The target is a viral histone-like protein from Pseudomonadota, and the sequence used here may be one domain of it. Proteins of this histone-like family are known for binding DNA.

Target sequence: MTKEEQTMTKSQLIEALIAGHHGKREMCEISKADMEAVVDSLGEIIQDRLAAGSEVPLPGVGKLVAVERSARSGRNPQTGEAIQVPASVTARLKPAKALREALNHG

The binder is a small protein of 68 residues, built from three helices behind a flexible, acidic leading segment.

Starting binder sequence: DDDDDDDDDEAMFRLAVPIALSIISKRRARKGKSVSEEDVRKKVEEVFKELGNPPDFFLAVAKVIKAF

Predicted structure:
Amino acid sequence: MTKEEQTMTKSQLIEALIAGHHGKREMCEISKADMEAVVDSLGEIIQDRLAAGSEVPLPGVGKLVAVERSARSGRNPQTGEAIQVPASVTARLKPAKALREALNHG
Amino acid sequence: DDDDDDDDDEAMFRLAVPIALSIISKRRARKGKSVSEEDVRKKVEEVFKELGNPPDFFLAVAKVIKAF
């Protein structure tokens, strides 16, 4: 058993995408360099689109959306001091039907 | 029997075009070349049809890139 069993590394993800979650003979047509470029560009597109207020679909997974979080009171975990947490924007995943079904299999 | 899930296919297409365009544009710029967004879009559409509905997204985008 490897130490990456819990979380896939970027390299493991790229190799999995090439070798095939679809189990086909497509490996020799698609290089690691090409697949890595796709993964890198996906990250860039997500950042750009969400920052612009657009949603980003992740096929088979869902949609990434930007959501505003209201300002609120919080606490500094190191000091315990009450602080004001400013309004911010974060990303949220709206799961696709396929993902919801996989997570809730019967 | 309904096309209510065309959102996933449209989502794949809408994501694939900018990804492929970005990668192809960067690679071509290194060689002093350019690429037409329309050409990339047409190729994405062609590959999606070739691989079926729904296509393997990452495979499809990678195949588009290799065409350029």

The site on the target is mostly helical. Leu17, Met35, Ala37, Val38 and Leu42 give it a nonpolar center, Ile30 and Pro59 add nonpolar patches from nearby loops, and charged residues such as Asp34, Glu44 and Arg49 lie among them. The starting binder covers this surface with its first and third helices. From helix 1, Leu15, Ile19 and Ile23 pack on the nonpolar center, while Lys26 and Arg27 form salt bridges with the target's Glu44 and Asp34. From helix 3, Phe58 sits against the target's Leu17, Met35, Val38 and Leu42, and Lys66 reaches Glu29 and Asp34. The structures are computed, and so is every effect on binding, which comes from a structure prediction model's scoring of the interface; nothing here is measured.

The first candidate carries L15M, R27M, F57M and F58H. Per the model, binding after these edits, relative to the starting design, moves sharply downward, so the start remains the best design so far. Leu15 packs on the target's Leu42, Arg27 pairs with Asp34, Phe57 rests on Pro59, and Phe58 fills the nonpolar center. The model settles on no reliable placement for the variant, so its new contacts can't be read. One likely factor is His58, which is more polar than Phe where the target offers only nonpolar side chains.

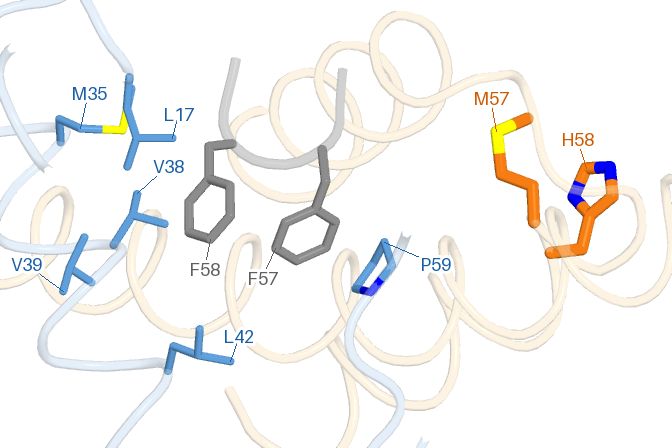
F58H and F57M, laid onto the earlier design's pose, near the target's Leu17, Met35, Val38, Val39, Leu42 and Pro59, with old side chains gray, new ones orange and target residues blue. Dashes in these pictures mark polar contacts in a single prediction; the text goes by what most predictions agree on, which may be fewer bonds.

The next candidate combines P18F, I23W, F58W and A62T. Here's what this set does to the binder: it lowers predicted affinity by a wide margin, and the start is kept. Pro18 only grazes the target's Ile45 and Arg49, Ile23 packs on Ala37, Val38 and Ser41, and Ala62 touches Ile30. No trustworthy pose emerges to show what replaces these contacts. Trp is bulkier than either Ile or Phe, so crowding at positions 23 and 58 is a plausible cause.

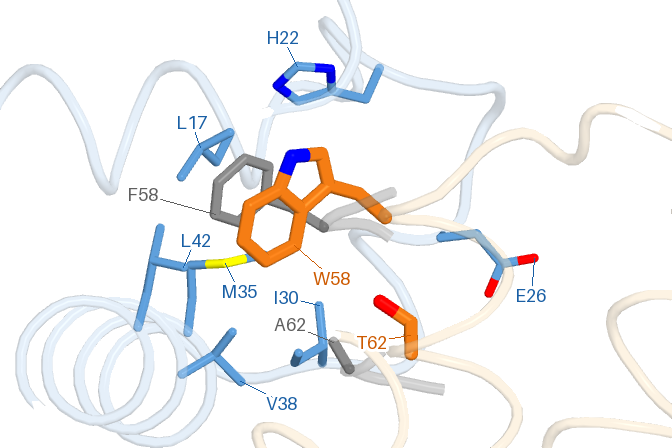
F58W and A62T, with the target's Leu17, His22, Glu26, Ile30, Met35, Val38 and Leu42.

Another candidate brings I19K, F57Y and K63S. Binding by this variant is predicted to trail that of the best design so far, and by a lot; the start stands. In helix 1, Ile19 packs on the target's Val38, Ser41 and Leu42. In helix 3, Phe57 meets Pro59 and Lys63 forms a salt bridge with Glu26. The modelled complex is too uncertain to give new contacts. Lys19 probably hurts, since it sets a charge against a largely nonpolar patch.

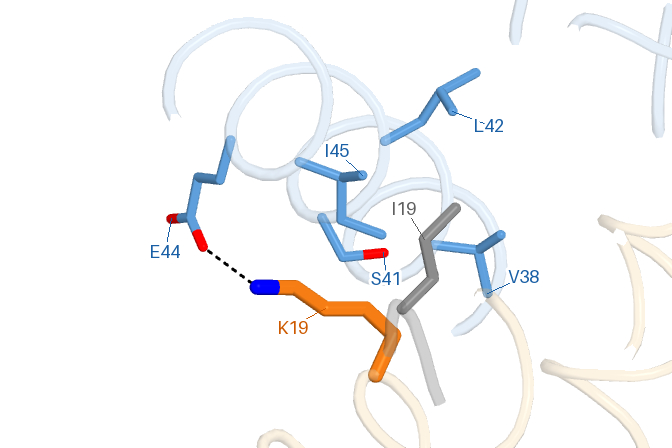
I19K, with the target's Val38, Ser41, Leu42, Glu44 and Ile45.

Now take A11V, R27Q, D56N and F58I together. The variant's engagement with the target likely fades, and the start is retained. Ala11 packs on the target's Pro57, Arg27 pairs with Asp34, and Asp56, in the loop before helix 3, hydrogen-bonds to His21. The model can't place this variant firmly either. Gln27 is neutral, so it can't keep the salt bridge with Asp34, which may explain part of the loss.

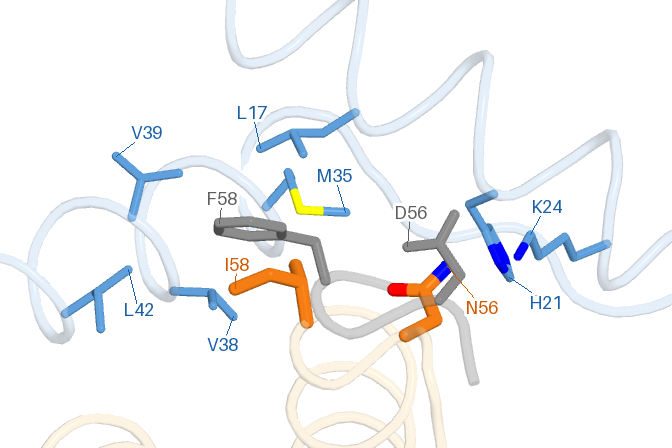
F58I and D56N, with the target's Leu17, His21, Lys24, Met35, Val38, Val39 and Leu42.

The following candidate has L15A, K26R, R27K and L59R. Per the model, binding after these edits, relative to the best design so far, moves downward, and the start is kept. Two of the edits, K26R and R27K, preserve positive charge opposite the target's Glu44 and Asp34. The other two change character: Leu15 packs on Leu42, and Leu59, in helix 3, on Ile30. The new contacts are unresolved, but Ala15 is smaller than Leu and has less surface to offer Leu42, a likely contributor.

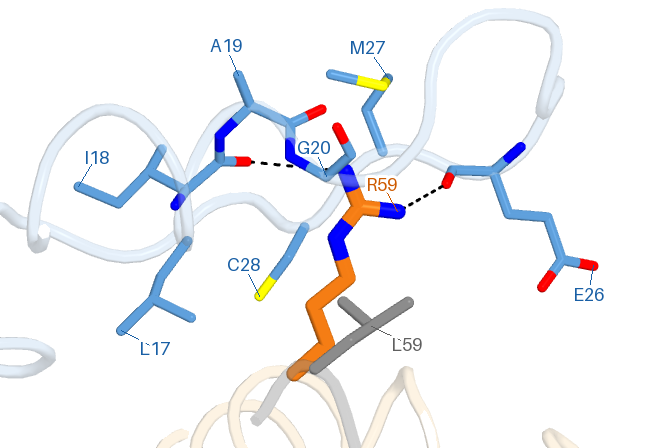
L59R, with the target's Leu17, Ile18, Ala19, Gly20, Glu26, Met27 and Cys28.

R27P, F57E, I65L and K66Q come next. Here's what they do to this binder: they lower predicted affinity greatly, leaving the start in place. Arg27 and Lys66 both form salt bridges with the target's Asp34, and Lys66 also hydrogen-bonds to the backbone of Glu29. Phe57 packs on Pro59, while Ile65 makes only slight contact with Asp34 and Val38. No dependable pose is returned. Pro27 and Gln66 are both uncharged, so Asp34 probably loses both of its positive partners at once.

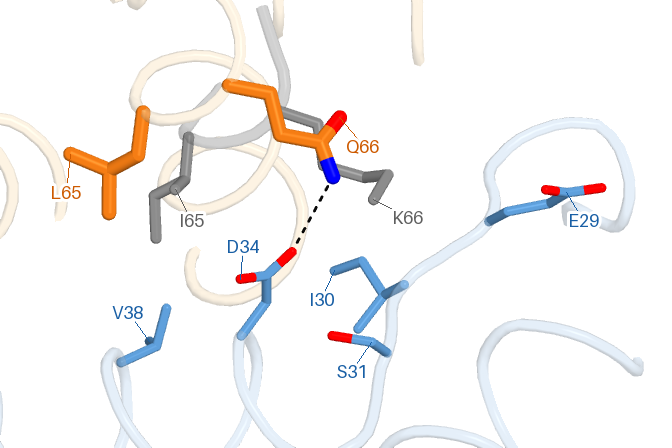
K66Q and I65L, with the target's Glu29, Ile30, Ser31, Asp34 and Val38.

The candidate after that holds A11V, I19S, F57V and K66R. Binding by this variant is predicted to resemble that of the best design so far, so the start is not replaced. This time the contacts are readable. Val11 still packs on the target's Pro57. Ser19 keeps Leu42 and hydrogen-bonds to Ser41, partly through its own backbone, but gives up Val38. Val57 leaves Pro59 for Leu42, and Arg66 keeps the bond to Glu29's backbone without the salt bridge to Asp34. Elsewhere, Leu15 loses Leu42 and Arg14 comes near the like-charged Arg49, while Pro18 gains Ile45 and Phe58 gains Val39. Gains and losses may simply offset each other.

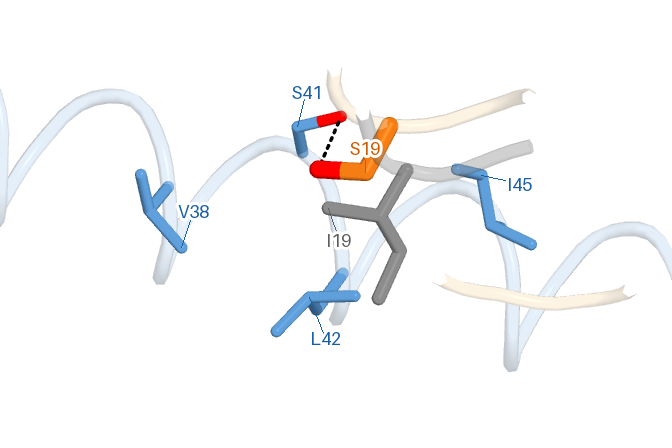
I19S, with the target's Val38, Ser41, Leu42 and Ile45.

M12V, F58G and K63R form another candidate. Its engagement with the target likely fades severely, and the start holds its place. Met12 packs on the target's Pro59 from helix 1, and Lys63 pairs with Glu26, a charge that Arg63 would retain. The model reaches no clear binding arrangement. Gly58 has no side chain to replace the Phe ring against Leu17, Met35, Val38 and Leu42, which is the likeliest problem.

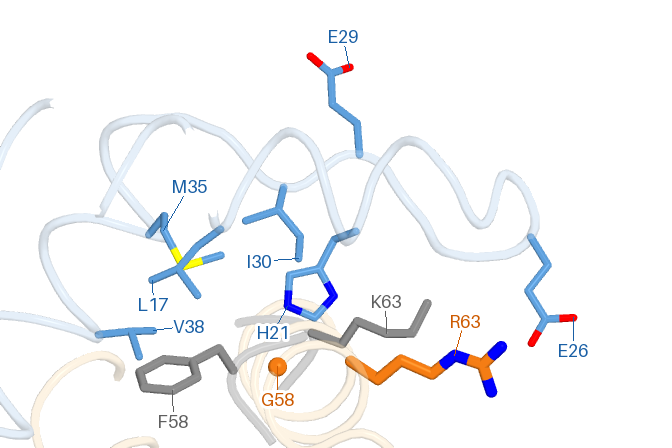
F58G and K63R, with the target's Leu17, His21, Glu26, Glu29, Ile30, Met35 and Val38.

Next is the set D7E, I19V, S22L and F58E. Per the model, binding after these edits, relative to the best design so far, moves steeply downward; the start is still carried forward. Asp7, in the leading segment, hardly meets the target's Lys63, and Ser22, in helix 1, only brushes Ser41 and Glu44. Ile19 and Phe58 do far more, both facing the nonpolar center. The variant's contacts can't be resolved, but Glu58 would bring a negative charge to that center, a probable penalty.

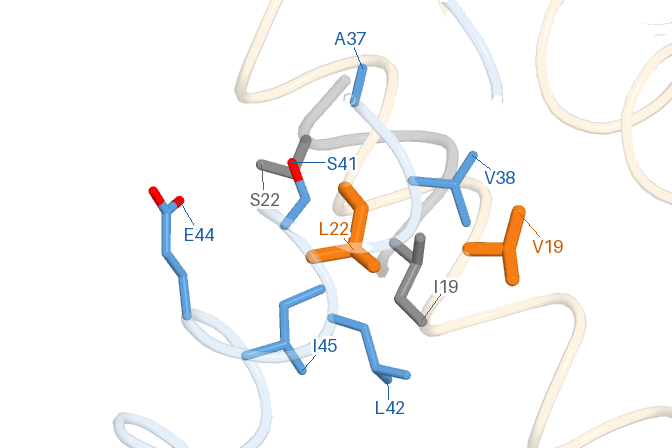
S22L and I19V, with the target's Ala37, Val38, Ser41, Leu42, Glu44 and Ile45.

A further candidate has D5W, I23M and F58A. Here's what the three do to this binder: they lower predicted affinity by a large amount, and the start remains. Asp5 has no steady contact with the target, whereas Ile23 packs on Ala37, Val38 and Ser41. The model gives no pose worth interpreting. Ala58 is nonpolar but much smaller than Phe, so it likely leaves the target's center poorly covered.

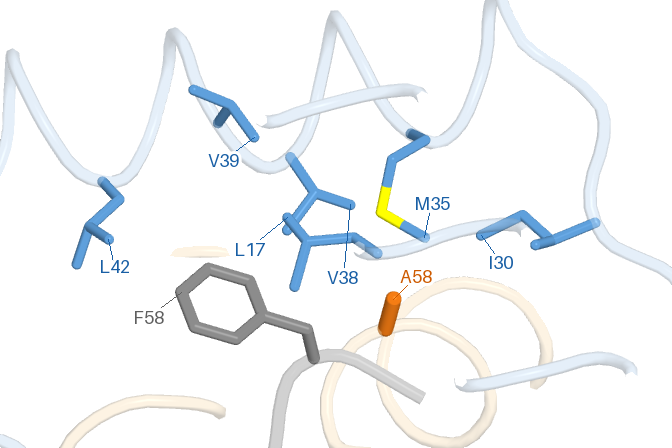
F58A, with the target's Leu17, Ile30, Met35, Val38, Val39 and Leu42.

L15I, I23R, I65L and K66E follow. Binding by this variant is predicted to trail that of the best design so far, which is still the start. Ile15 moves from the target's Leu42 to Ile45. Arg23 keeps Ala37 and gains a salt bridge with Asp34, but gives up Val38 and Ser41. Leu65 touches the target only lightly, as Ile65 does. Glu66 still bonds to Glu29's backbone and packs on Cys28, yet the salt bridge to Asp34 is gone. The whole pose shifts, and Asp56 loses His21 while Leu59 loses Ile30. Glu66 puts a negative charge in an already acidic area, a likely part of the cost.

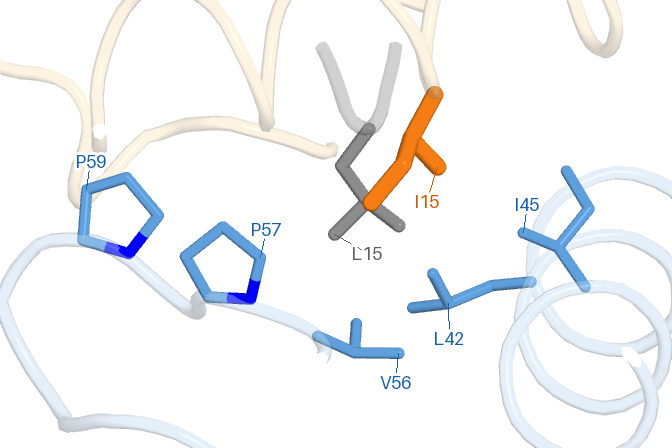
L15I, with the target's Leu42, Ile45, Val56, Pro57 and Pro59.

Then come D2P, P18E, L59P and K66R. The variant's engagement with the target likely intensifies, and it becomes the best design so far. Glu18 packs on the target's Ile45 and forms a salt bridge with Arg49, where Pro18 had little contact. Pro59 trades Ile30 for Met35. Arg66 keeps its bond to Glu29's backbone and packs on that residue, though it loses Asp34. Residue 2 has no steady contact before or after. Leu15 gains Ile45, and Ala62 loses Ile30. The opposite charges of Glu18 and Arg49 offer a reasonable explanation, but the edits are not separated.

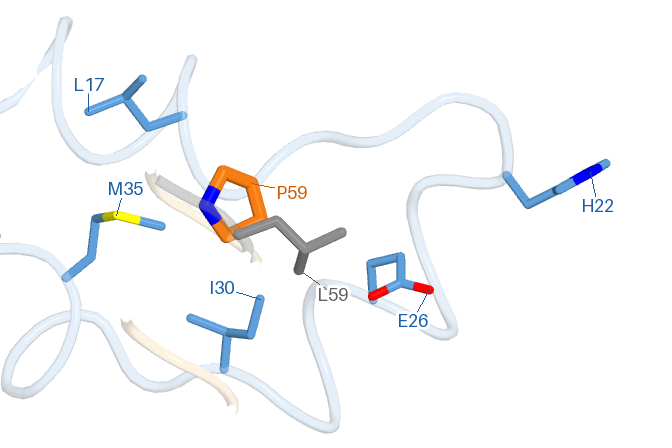
L59P, with the target's Leu17, His22, Glu26, Ile30 and Met35.

On that new background, a candidate adds D1L, E18Q and I23L. Per the model, binding after these edits, relative to the best design so far, moves downward, and the edits are dropped. Leu23 packs on the same target residues as Ile23, and residue 1 makes no steady contact either way. Gln18 is neutral and only skims Ile45 and Arg49, so the lost salt bridge is a likely cause. Leu15 also loses Ile45, while Ala62 regains Ile30 and Arg66 regains Asp34.

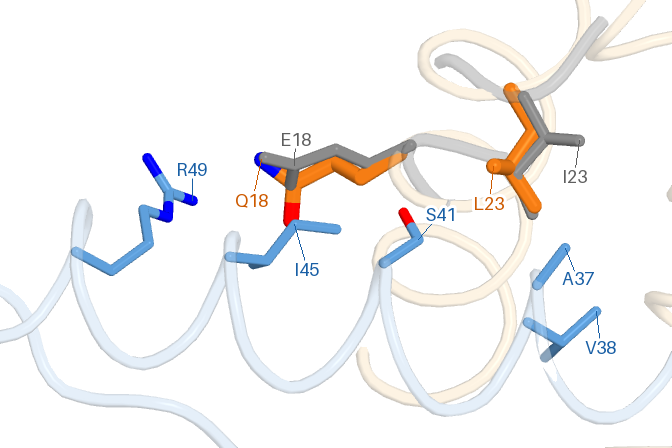
I23L and E18Q, with the target's Ala37, Val38, Ser41, Ile45 and Arg49.

E18N, I23F, F57Y and F58M make up the next candidate. Here's what they do to this binder: they lower predicted affinity drastically, and the best design so far is unchanged. Phe58 now packs on the target's Val39 as well as Leu17, Met35, Val38 and Leu42. The variant's placement is too unsure for its contacts to be compared. Met58 is nonpolar but not aromatic, which suggests that greasiness alone may not replace the ring.

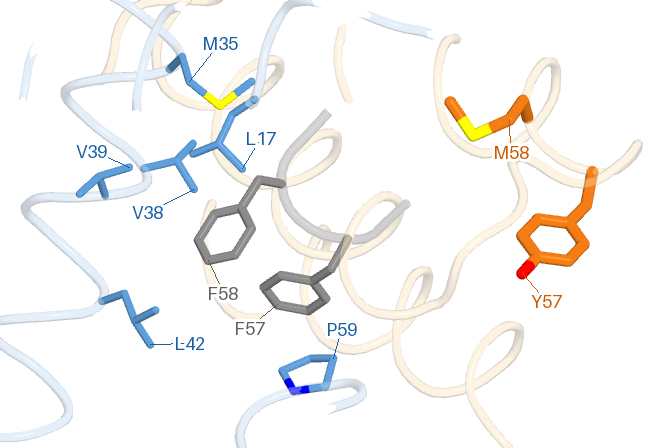
F58M and F57Y, laid onto the earlier design's pose, with the target's Leu17, Met35, Val38, Val39, Leu42 and Pro59.

Consider A11G, K26I and F57M. Binding by this variant is predicted to fall far behind that of the best design so far, which is kept. Ala11 and Phe57 pack on the target's Pro57 and Pro59, and Lys26 pairs with Glu44. No convincing pose shows what becomes of them. Ile26 carries no charge to answer Glu44, one possible reason among three edits.

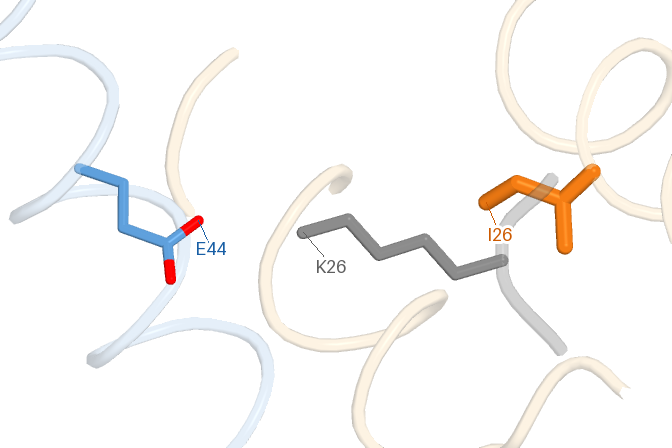
K26I, laid onto the earlier design's pose, with the target's Glu44.

One more candidate joins M12I, S22R and K63L. Its engagement with the target likely intensifies, and it becomes the best design so far. Ile12 still packs on the target's Pro59. Arg22 packs on Ile45 and forms a salt bridge with Asp48, where Ser22 barely reached Ser41. Lys63 has no steady contact in the preceding design, and Leu63 now packs on Ile30. Lys26 loses its salt bridge with Glu44. The new pairing of Arg22 with Asp48 plausibly outweighs that loss.

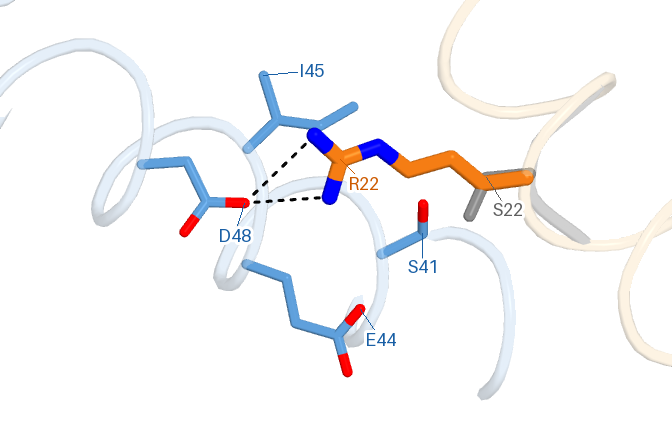
S22R, with the target's Ser41, Glu44, Ile45 and Asp48.

This last candidate is the overall best, with predicted binding far stronger than the start's and a confidently modelled interface. It carries D2P, M12I, P18E, S22R, L59P, K63L and K66R.

Final binder sequence: DPDDDDDDDEAIFRLAVEIALRIISKRRARKGKSVSEEDVRKKVEEVFKELGNPPDFFPAVALVIRAF

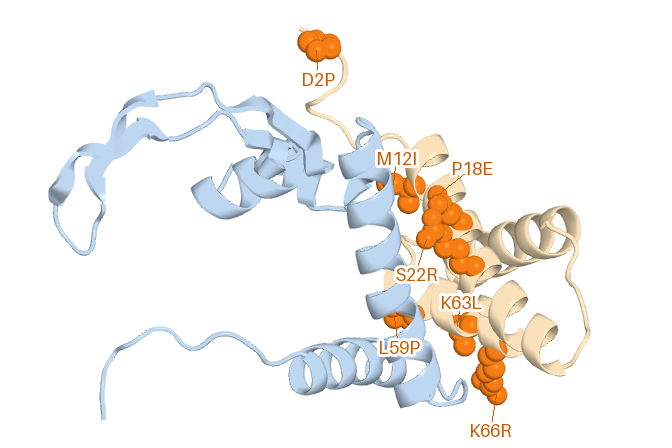
The whole final complex, with the target pale blue, the binder pale orange, and side chains that differ from the start shown as orange spheres.

What does this target want from a binder? The predictions favor a nonpolar core ringed by well-matched charges. At the core, Phe58 faces the target's Leu17, Met35, Val38, Val39 and Leu42. Every replacement tried there, whether smaller, larger, polar or charged, came in a set that scored worse, so an aromatic of Phe's size looks safest. Leu15 and Ile23 follow the same pattern, and both are best left alone. Position 19 is less strict: Ser appeared in a set that held level, while Lys and Val came in sets that fell.

Around the core, charge should oppose charge. Glu at 18 suits the target's Arg49, and Arg at 22 suits Asp48. Arg27 pairs with Asp34, and every set that changed it did worse, even one that kept the charge with Lys. Position 66 favors a long, positive side chain that can reach Glu29's backbone; Arg appeared in sets that held level or improved, Gln and Glu in sets that declined.

Near the target's Ile30 and Pro59, nonpolar side chains fit well, such as Leu63 and Ile12. The main things to avoid are charge or lost bulk at the center, and neutral residues where a salt bridge is available. Because the edits always arrived in groups, these remain predicted tendencies, not proven effects of single residues.